The target is the N-terminal SAM-like domain of a phage integrase from Actinomycetes.

Target sequence: MPLLDLDQLTADVSHIWAGFLRDWDRSLRSANYPETTRYNYLLAAVQLARYLAEHSPDPDADAAAEDPTEVTKAHVESFQAWMIETRSASTALNKHKGLQQFFK

Starting nanobody, numbered sequentially along the chain: QVQLQESGGGLVQAGGSLRLSCVASGRIPDTTIMVWFRQAPGKERKFVAAIGRKSTRYAESVKGRFTISRDNAKNTVHLQMNSLKPEDTAVYYCHSRHYRLGEEYWGKGTQVTVSS

In silico complex, binder last:
Amino acid sequence: MPLLDLDQLTADVSHIWAGFLRDWDRSLRSANYPETTRYNYLLAAVQLARYLAEHSPDPDADAAAEDPTEVTKAHVESFQAWMIETRSASTALNKHKGLQQFFK
Amino acid sequence: QVQLQESGGGLVQAGGSLRLSCVASGRIPDTTIMVWFRQAPGKERKFVAAIGRKSTRYAESVKGRFTISRDNAKNTVHLQMNSLKPEDTAVYYCHSRHYRLGEEYWGKGTQVTVSS
Repeated sequence: MPLLDLDQLTADVSHIWAGFLRDWDRSLRSANYPETTRYNYLLAAVQLARYLAEHSPDPDADAAAEDPTEVTKAHVESFQAWMIETRSASTALNKHKGLQQFFK
Repeated sequence: QVQLQESGGGLVQAGGSLRLSCVASGRIPDTTIMVWFRQAPGKERKFVAAIGRKSTRYAESVKGRFTISRDNAKNTVHLQMNSLKPEDTAVYYCHSRHYRLGEEYWGKGTQVTVSS
């Protein structure tokens, strides 16, 4: 059974987010990224989207939760700070790596 | 409370065009995603197209034939459907979701029938 099921992974994010993540997965496949790397990168982006919807104190997080083109550097930094506070610094750094690739 | 109302459905020959409209009865922020879904008889409701403030997305089956657009001044979203095929026959629903508030709104649907 494959680790990465994109439909399942993106089931609770907006259709705009899901579309961008599907395009990104296609790009990662064409660059020969292994499934585990693609899964971790895509999961980091999904977790950012969930953070923006559920935990961000930023009033414009509504737009970013709906559409990744509305995500700012401040949104990502807020997510990283939240991850450090609630998880660990190493987890936050690993997810930030994937997010840097997504938004470049 | 937002209420959504679709219009513009009807019977059309294959290869023809229709333009659907969805009018909201309250202000919807331009950052809120508006989505078209469709449901053929006996089938599950399926994604067709979505529009946010800056972005649009389409189901693969409609890319290049359908265009979603938004007129925020009129609280209206349109779906221009070109090169219609019999498999496009369905009830088309307008949908809005406010992600942070967990609020979800559906229109009543408009029937599109494409005859061969």

Every structure and outcome here is computed, so read them as predictions that no experiment has checked.

## Round 1: G52R

Q: How would you categorise G52R: affinity-enhancing, affinity-reducing or affinity-neutral?

A: Strongly affinity-reducing, by prediction. In the parent (the best design so far), G52 of CDR2 only grazes the target's I16 and D67. With arginine there, the model cannot place the binder reliably. A positive charge looks attractive beside an aspartate, but glycine may be needed for its small size or backbone flexibility.

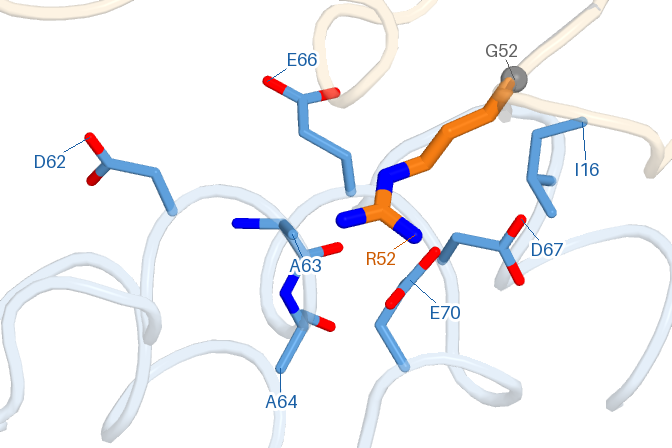
G52R laid onto the parent's pose near target I16, D67 and E70, with the old side chain gray, the new one orange and target residues blue. Throughout, dashed lines are the polar contacts of just the one model drawn; the description keeps to bonds found in a majority of the models.

## Round 2: H98N

Q: Does H98N weaken or strengthen the binder's association with the target?

A: It is predicted to do neither. H98, in CDR3, rests against the target's D62, while asparagine finds no lasting partner. The binder's R100 also trades its packing on target A61 for a hydrogen bond to the backbone of D58. The histidine's contact seems dispensable, and the parent stays.

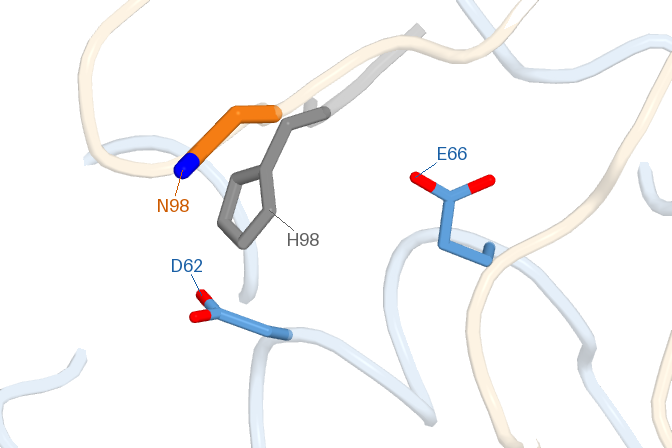
H98N beside the target's D62 and E66.

## Round 3: K54Y

Q: What happens to predicted affinity with K54Y?

A: It falls sharply. K54 in CDR2 lies against the target's E70, and the tyrosine variant has no dependable pose. Swapping a flexible, positive side chain for a neutral ring probably makes a poor match for this acidic patch.

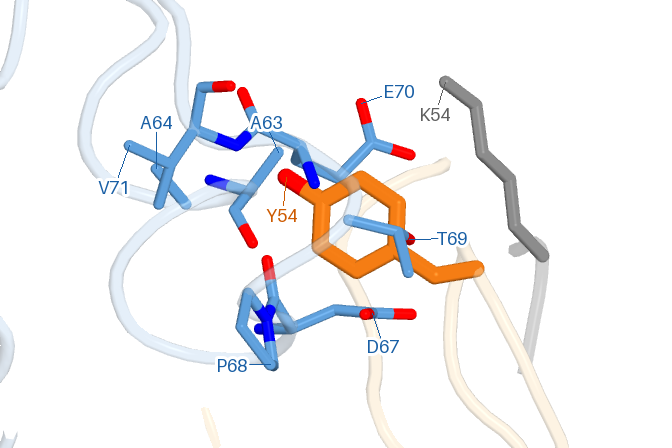
K54Y laid onto the parent's pose near the target's D67, T69 and E70.

## Round 4: R100G

Q: Does the R100G variant hold on to the target more tightly?

A: Seemingly not; its predicted grip loosens a great deal. R100 in CDR3 hydrogen-bonds to the backbone of target L52 and S56, packs against A53, A61 and D62, and forms a salt bridge with D62. Glycine has no side chain for any of this, and no convincing complex emerges. The arginine looks like an anchor.

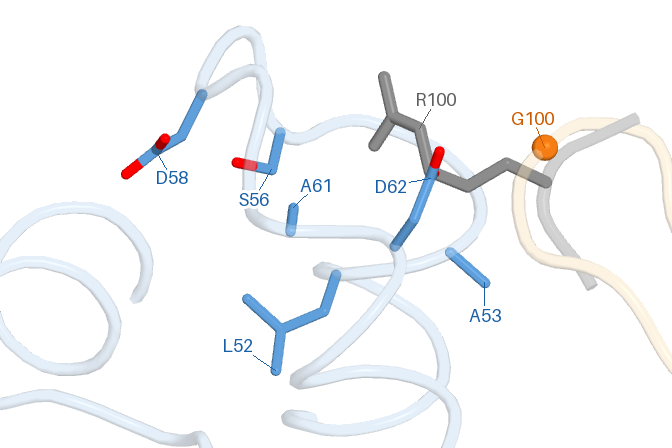
R100G laid onto the parent's pose among the target's L52, A53, S56, A61 and D62.

## Round 5: R53V+Y99F

Q: If the binder carried R53V+Y99F, would its binding get stronger?

A: No, it is expected to weaken. In the parent, R53 of CDR2 forms a salt bridge with target E70. Y99 of CDR3 packs against target V13 and A53, hydrogen-bonds to the V13 backbone, and bonds to E66 through its own backbone. The edits remove a charge and a hydroxyl, and the pose becomes uncertain. Either loss could be responsible.

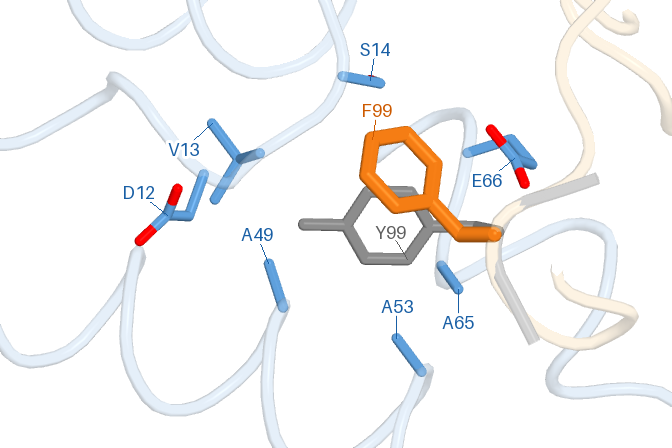
Y99F, one of the paired edits, near the target's V13, A53 and E66.

## Round 6: K54L

Q: Hey, K54L: good idea or bad idea for binding?

A: Bad idea, says the model; binding drops steeply. Leucine offers a greasy surface in place of the lysine that leans on target E70, and the binder finds no settled position. With an aromatic and an aliphatic replacement both faring poorly, lysine's charge or slender reach probably matters more than packing alone.

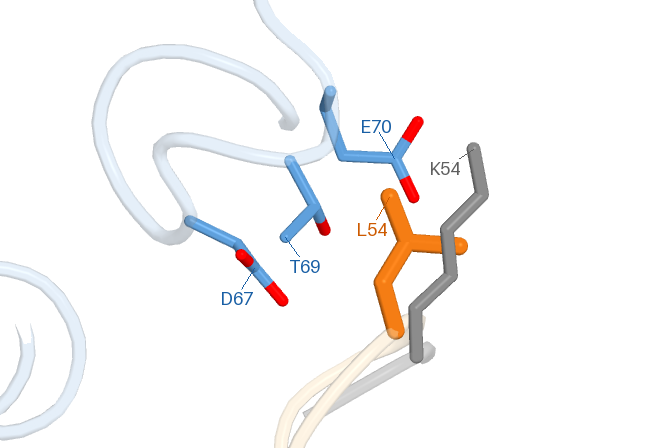
K54L laid onto the parent's pose beside the target's D67, T69 and E70.

## Round 7: R97M+R100S

Q: Is R97M+R100S affinity-enhancing, affinity-reducing or affinity-neutral?

A: Predicted to be affinity-reducing, by a wide margin. R97 in CDR3 only brushes target E66, whereas R100 reaches L52, S56 and D62. The variant, stripped of both charges, cannot be placed with confidence. Serine's short reach is a plausible cause given round 4, though R97M may contribute.

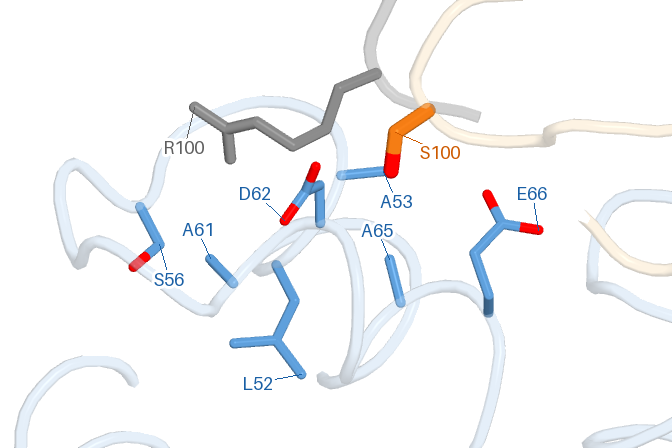
R100S, one of the paired edits, near the target's L52, S56 and D62.

## Round 8: Y99H

Q: Does Y99H weaken or strengthen the association?

A: It strengthens it, according to the prediction. Tyrosine reaches the target's V13 and A53. Histidine gives these up and settles against S14 and E66, keeping the backbone hydrogen bond to E66 and adding one from its side chain. A compact, polar ring seems a better partner for that glutamate.

Elsewhere, the binder's R100 gains a hydrogen bond to the backbone of target D58, and the binder's A50 loses touch with target I16. Y99H is carried forward as the new parent.

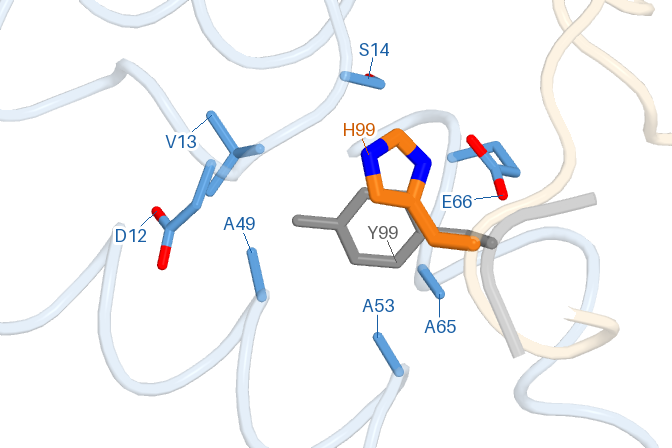
Y99H among the target's V13, S14, A53 and E66.

## Round 9: R57T+H99F

Q: How does predicted affinity change with R57T+H99F?

A: It falls. R57 in CDR2 stretches across target I16, G19 and F20, hydrogen-bonds to the G19 backbone and forms a salt bridge with D23. Threonine keeps only the I16 contact. F99 adds packing on target V13 but loses the side-chain hydrogen bond to E66.

The binder's K63 picks up a salt bridge with D23, and its A50 returns to I16, apparently without making up the difference. This round cannot divide the blame between the edits.

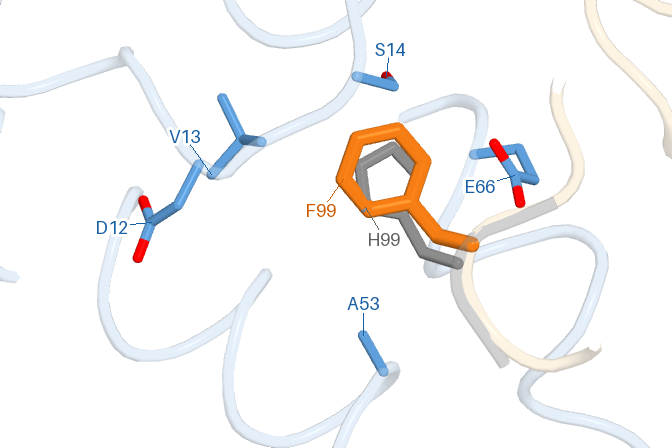
H99F, one of the paired edits, near the target's V13, S14 and E66.

## Round 10: H99F

Q: Does H99F by itself give a tighter hold on the target?

A: Seemingly not; the modelled grip is far looser. Phenylalanine packs against target V13, S14 and E66 and keeps the backbone bond to E66, but its ring cannot donate a hydrogen bond. That loss likely outweighs the extra packing. The drop is larger than with R57T alongside, which the contacts don't explain, so round 9 is weak evidence against threonine.

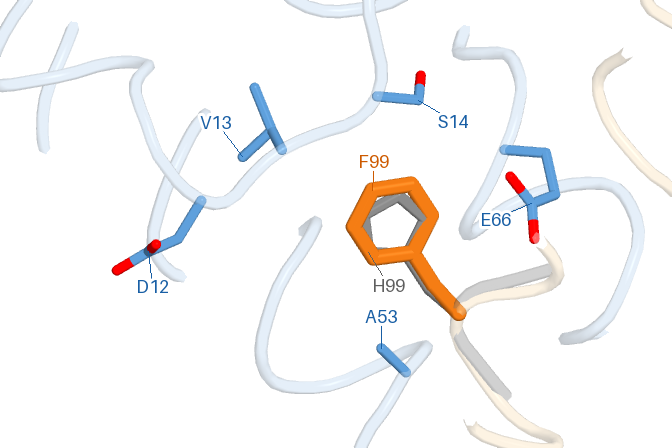
H99F beside the target's V13, S14 and E66.

## Round 11: I33V+H99F

Q: Would binding get stronger with I33V+H99F?

A: No, it is predicted to stay about the same. V33 in CDR1 packs against target I16 and E66, just as isoleucine does. F99 still lacks histidine's side-chain bond to E66, though it now also touches target D12. Since H99F alone is so costly, valine appears to compensate, perhaps by leaving more room around E66. Neither edit is adopted here.

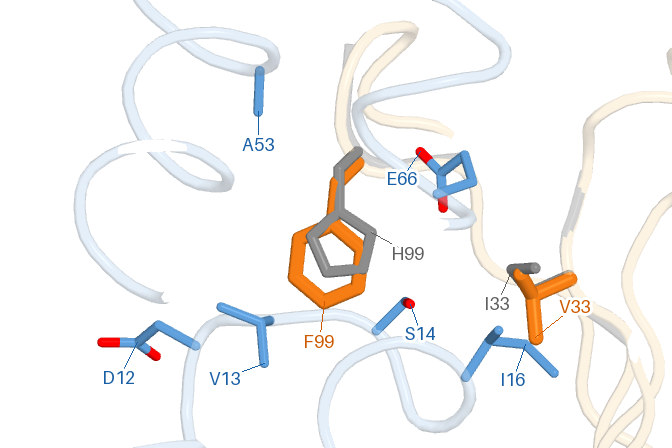
H99F and I33V with the target's D12, V13, S14, I16 and E66.

## Round 12: H98N+H99F

Q: What about H98N+H99F: good idea or bad idea?

A: Bad idea; computed binding drops a long way. N98 lets go of target D62, and F99 packs against V13, S14 and E66 with no hydrogen bond to E66 at all. The binder's R57 and R100 lose their bonds to the target backbone at G19 and D58, respectively, and the binder's E60 loses a salt bridge with target R26. H99F alone already causes a large fall, so H98N need not be at fault.

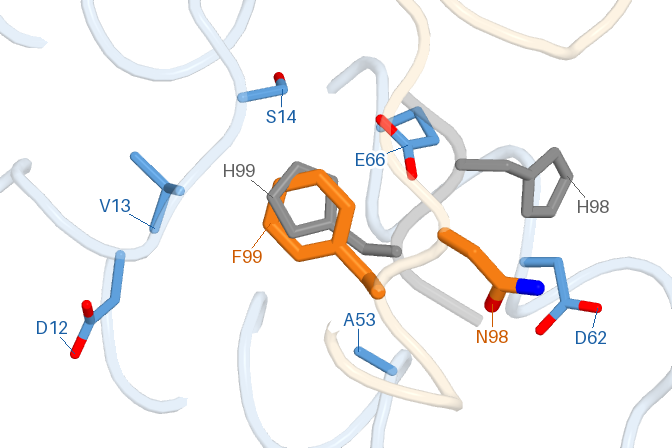
H99F and H98N near the target's V13, S14, D62 and E66.

## Round 13: H98N

Q: With H99 in place, is H98N affinity-enhancing, affinity-reducing or affinity-neutral?

A: Affinity-neutral, in the model. The histidine's packing on target D62 gives way to a glancing contact between asparagine and E66. As in round 2, position 98 seems to carry little of the load. The parent keeps H98.

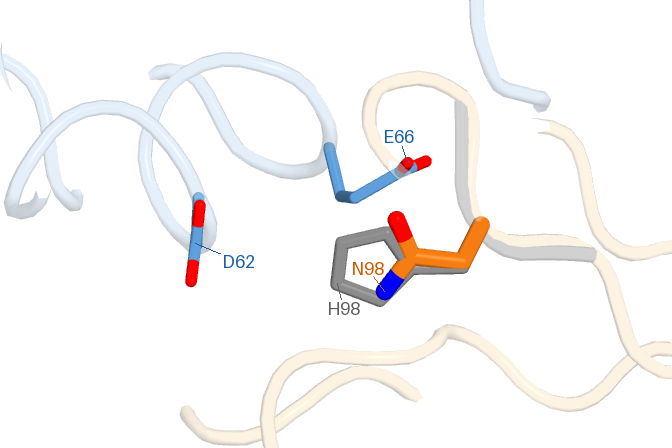
H98N with the target's D62 and E66.

## Round 14: I33W+K54R

Q: Does I33W+K54R weaken or strengthen the association?

A: It weakens it greatly, by prediction. In this parent, I33 sits against target I16 and E66, while K54 both packs against E70 and forms a salt bridge with it. The variant has no trustworthy pose. Arginine preserves the charge, so crowding by tryptophan is a tempting explanation, but every replacement of K54 has come with a large drop, and neither edit is tested alone.

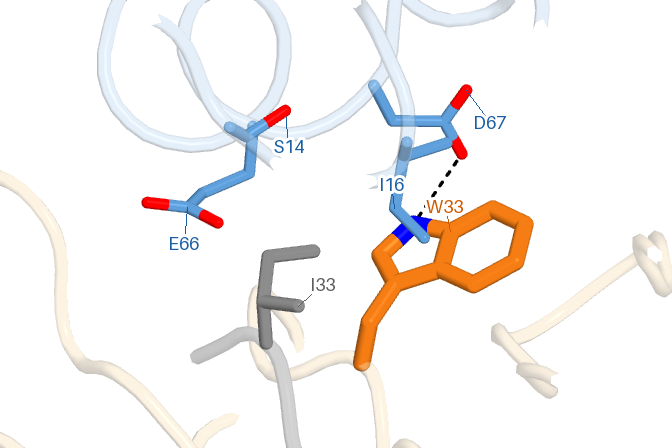
I33W, one of the paired edits, near the target's S14, I16, E66 and D67.

## Round 15: K54Y

Q: What does K54Y do to the predicted affinity of the current parent?

A: It falls sharply. Tyrosine cannot supply lysine's salt bridge with target E70, and the model again fails to settle on a complex. The gain from H99 evidently doesn't free the binder from needing K54.

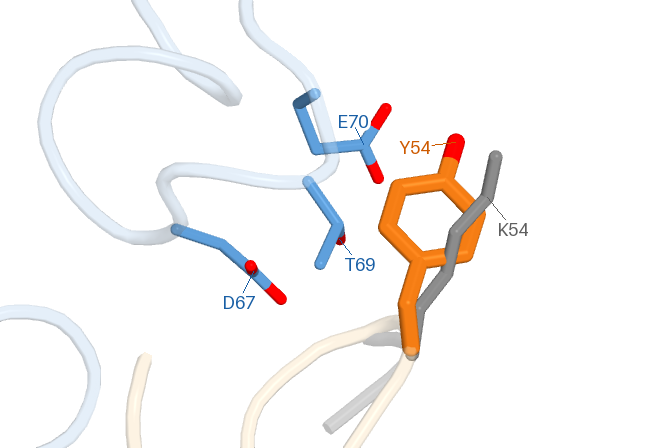
K54Y laid onto the parent's pose beside the target's D67, T69 and E70.

## Round 16: I33V+R97H

Q: Does the I33V+R97H variant hold on more tightly?

A: Seemingly yes; its predicted grip tightens. V33 keeps the packing on target I16 and E66, and H97 skims E66 as lightly as arginine does. Nearby, the binder's H99 gains contact with target V13, while its R100 loses the hydrogen bond to the D58 backbone.

Smaller side chains may let CDR3 sit more comfortably, though the contacts give no clear reason. Round 11 hints that valine helps, but here the credit belongs to the pair. Both edits join the parent.

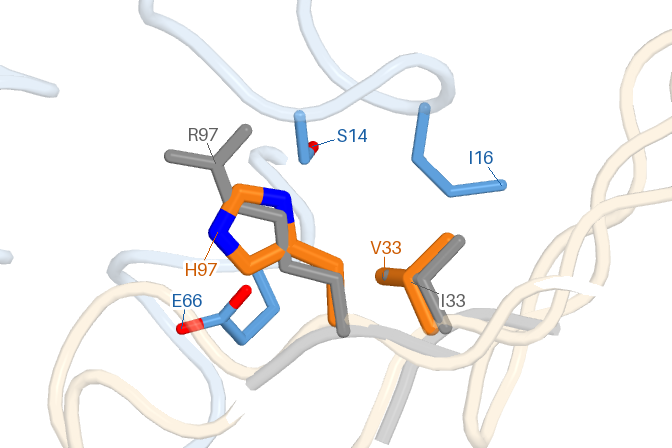
I33V and R97H near the target's S14, I16 and E66.

## Round 17: R100K

Q: If the binder carried R100K, would its binding get stronger?

A: No, it is expected to weaken. In this parent, R100 packs against target A53, E54 and P59 and hydrogen-bonds to both the backbone and side chain of S56. Lysine keeps the A53 contact, the S56 side-chain bond and its own backbone bond to E66, and it gains packing and a salt bridge with D62. It loses E54, P59 and the S56 backbone. Charge alone seems insufficient, and arginine's broad, flat tip probably fits better.

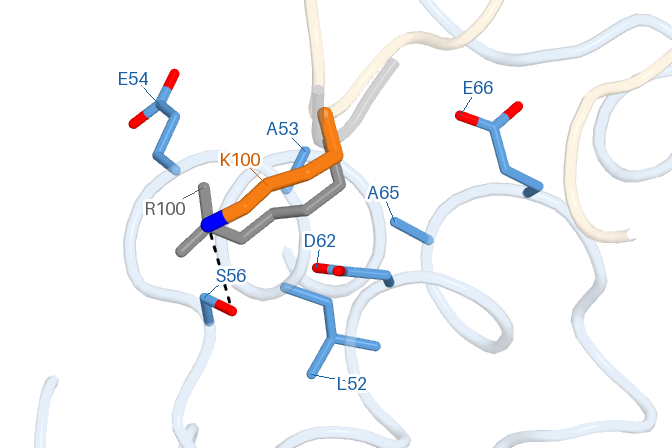
R100K among the target's A53, E54, S56, D62 and E66.

## What this target wants

The best design overall comes from round 16 and carries I33V+R97H+Y99H. It is predicted to bind far better than the starting nanobody, although its modelled interface is only moderately confident.

Final sequence: QVQLQESGGGLVQAGGSLRLSCVASGRIPDTTVMVWFRQAPGKERKFVAAIGRKSTRYAESVKGRFTISRDNAKNTVHLQMNSLKPEDTAVYYCHSHHHRLGEEYWGKGTQVTVSS

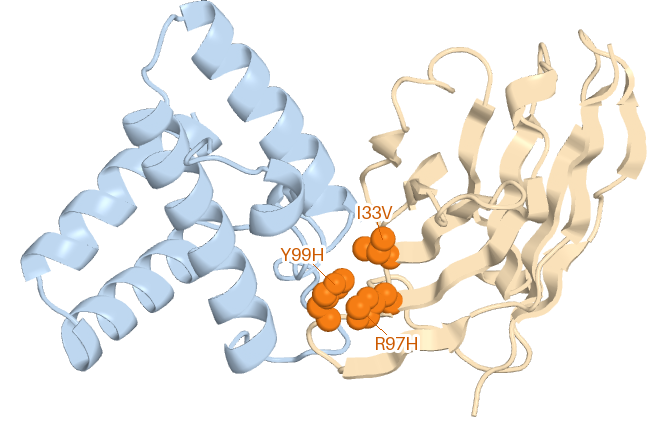
The whole final complex, with the target pale blue, the binder pale orange and the side chains that differ from the start as orange spheres.

The predictions favor a binder that meets this acidic surface with well-placed positive and polar side chains. In CDR3, they favor arginine at 100, reaching target A53, S56 and P59, and histidine at 99, hydrogen-bonding to target E66. Position 98 accepts histidine or asparagine.

In CDR2, they favor glycine at 52 and lysine at 54, beside target E70. The binder's R53 and R57 form salt bridges with target E70 and D23, respectively, though neither is tested alone.

Around the target's I16, modest hydrophobic residues look suitable: the binder's V33, favored together with H97, and its A50. The framework's F37 and F47 cover target H15, but remain untested.

The predictions argue against arginine at binder position 52, tyrosine or leucine at 54, and anything shorter than arginine at 100, even lysine. Phenylalanine at 99 at best breaks even, with valine at 33, and tryptophan at 33 paired with arginine at 54 is also best avoided.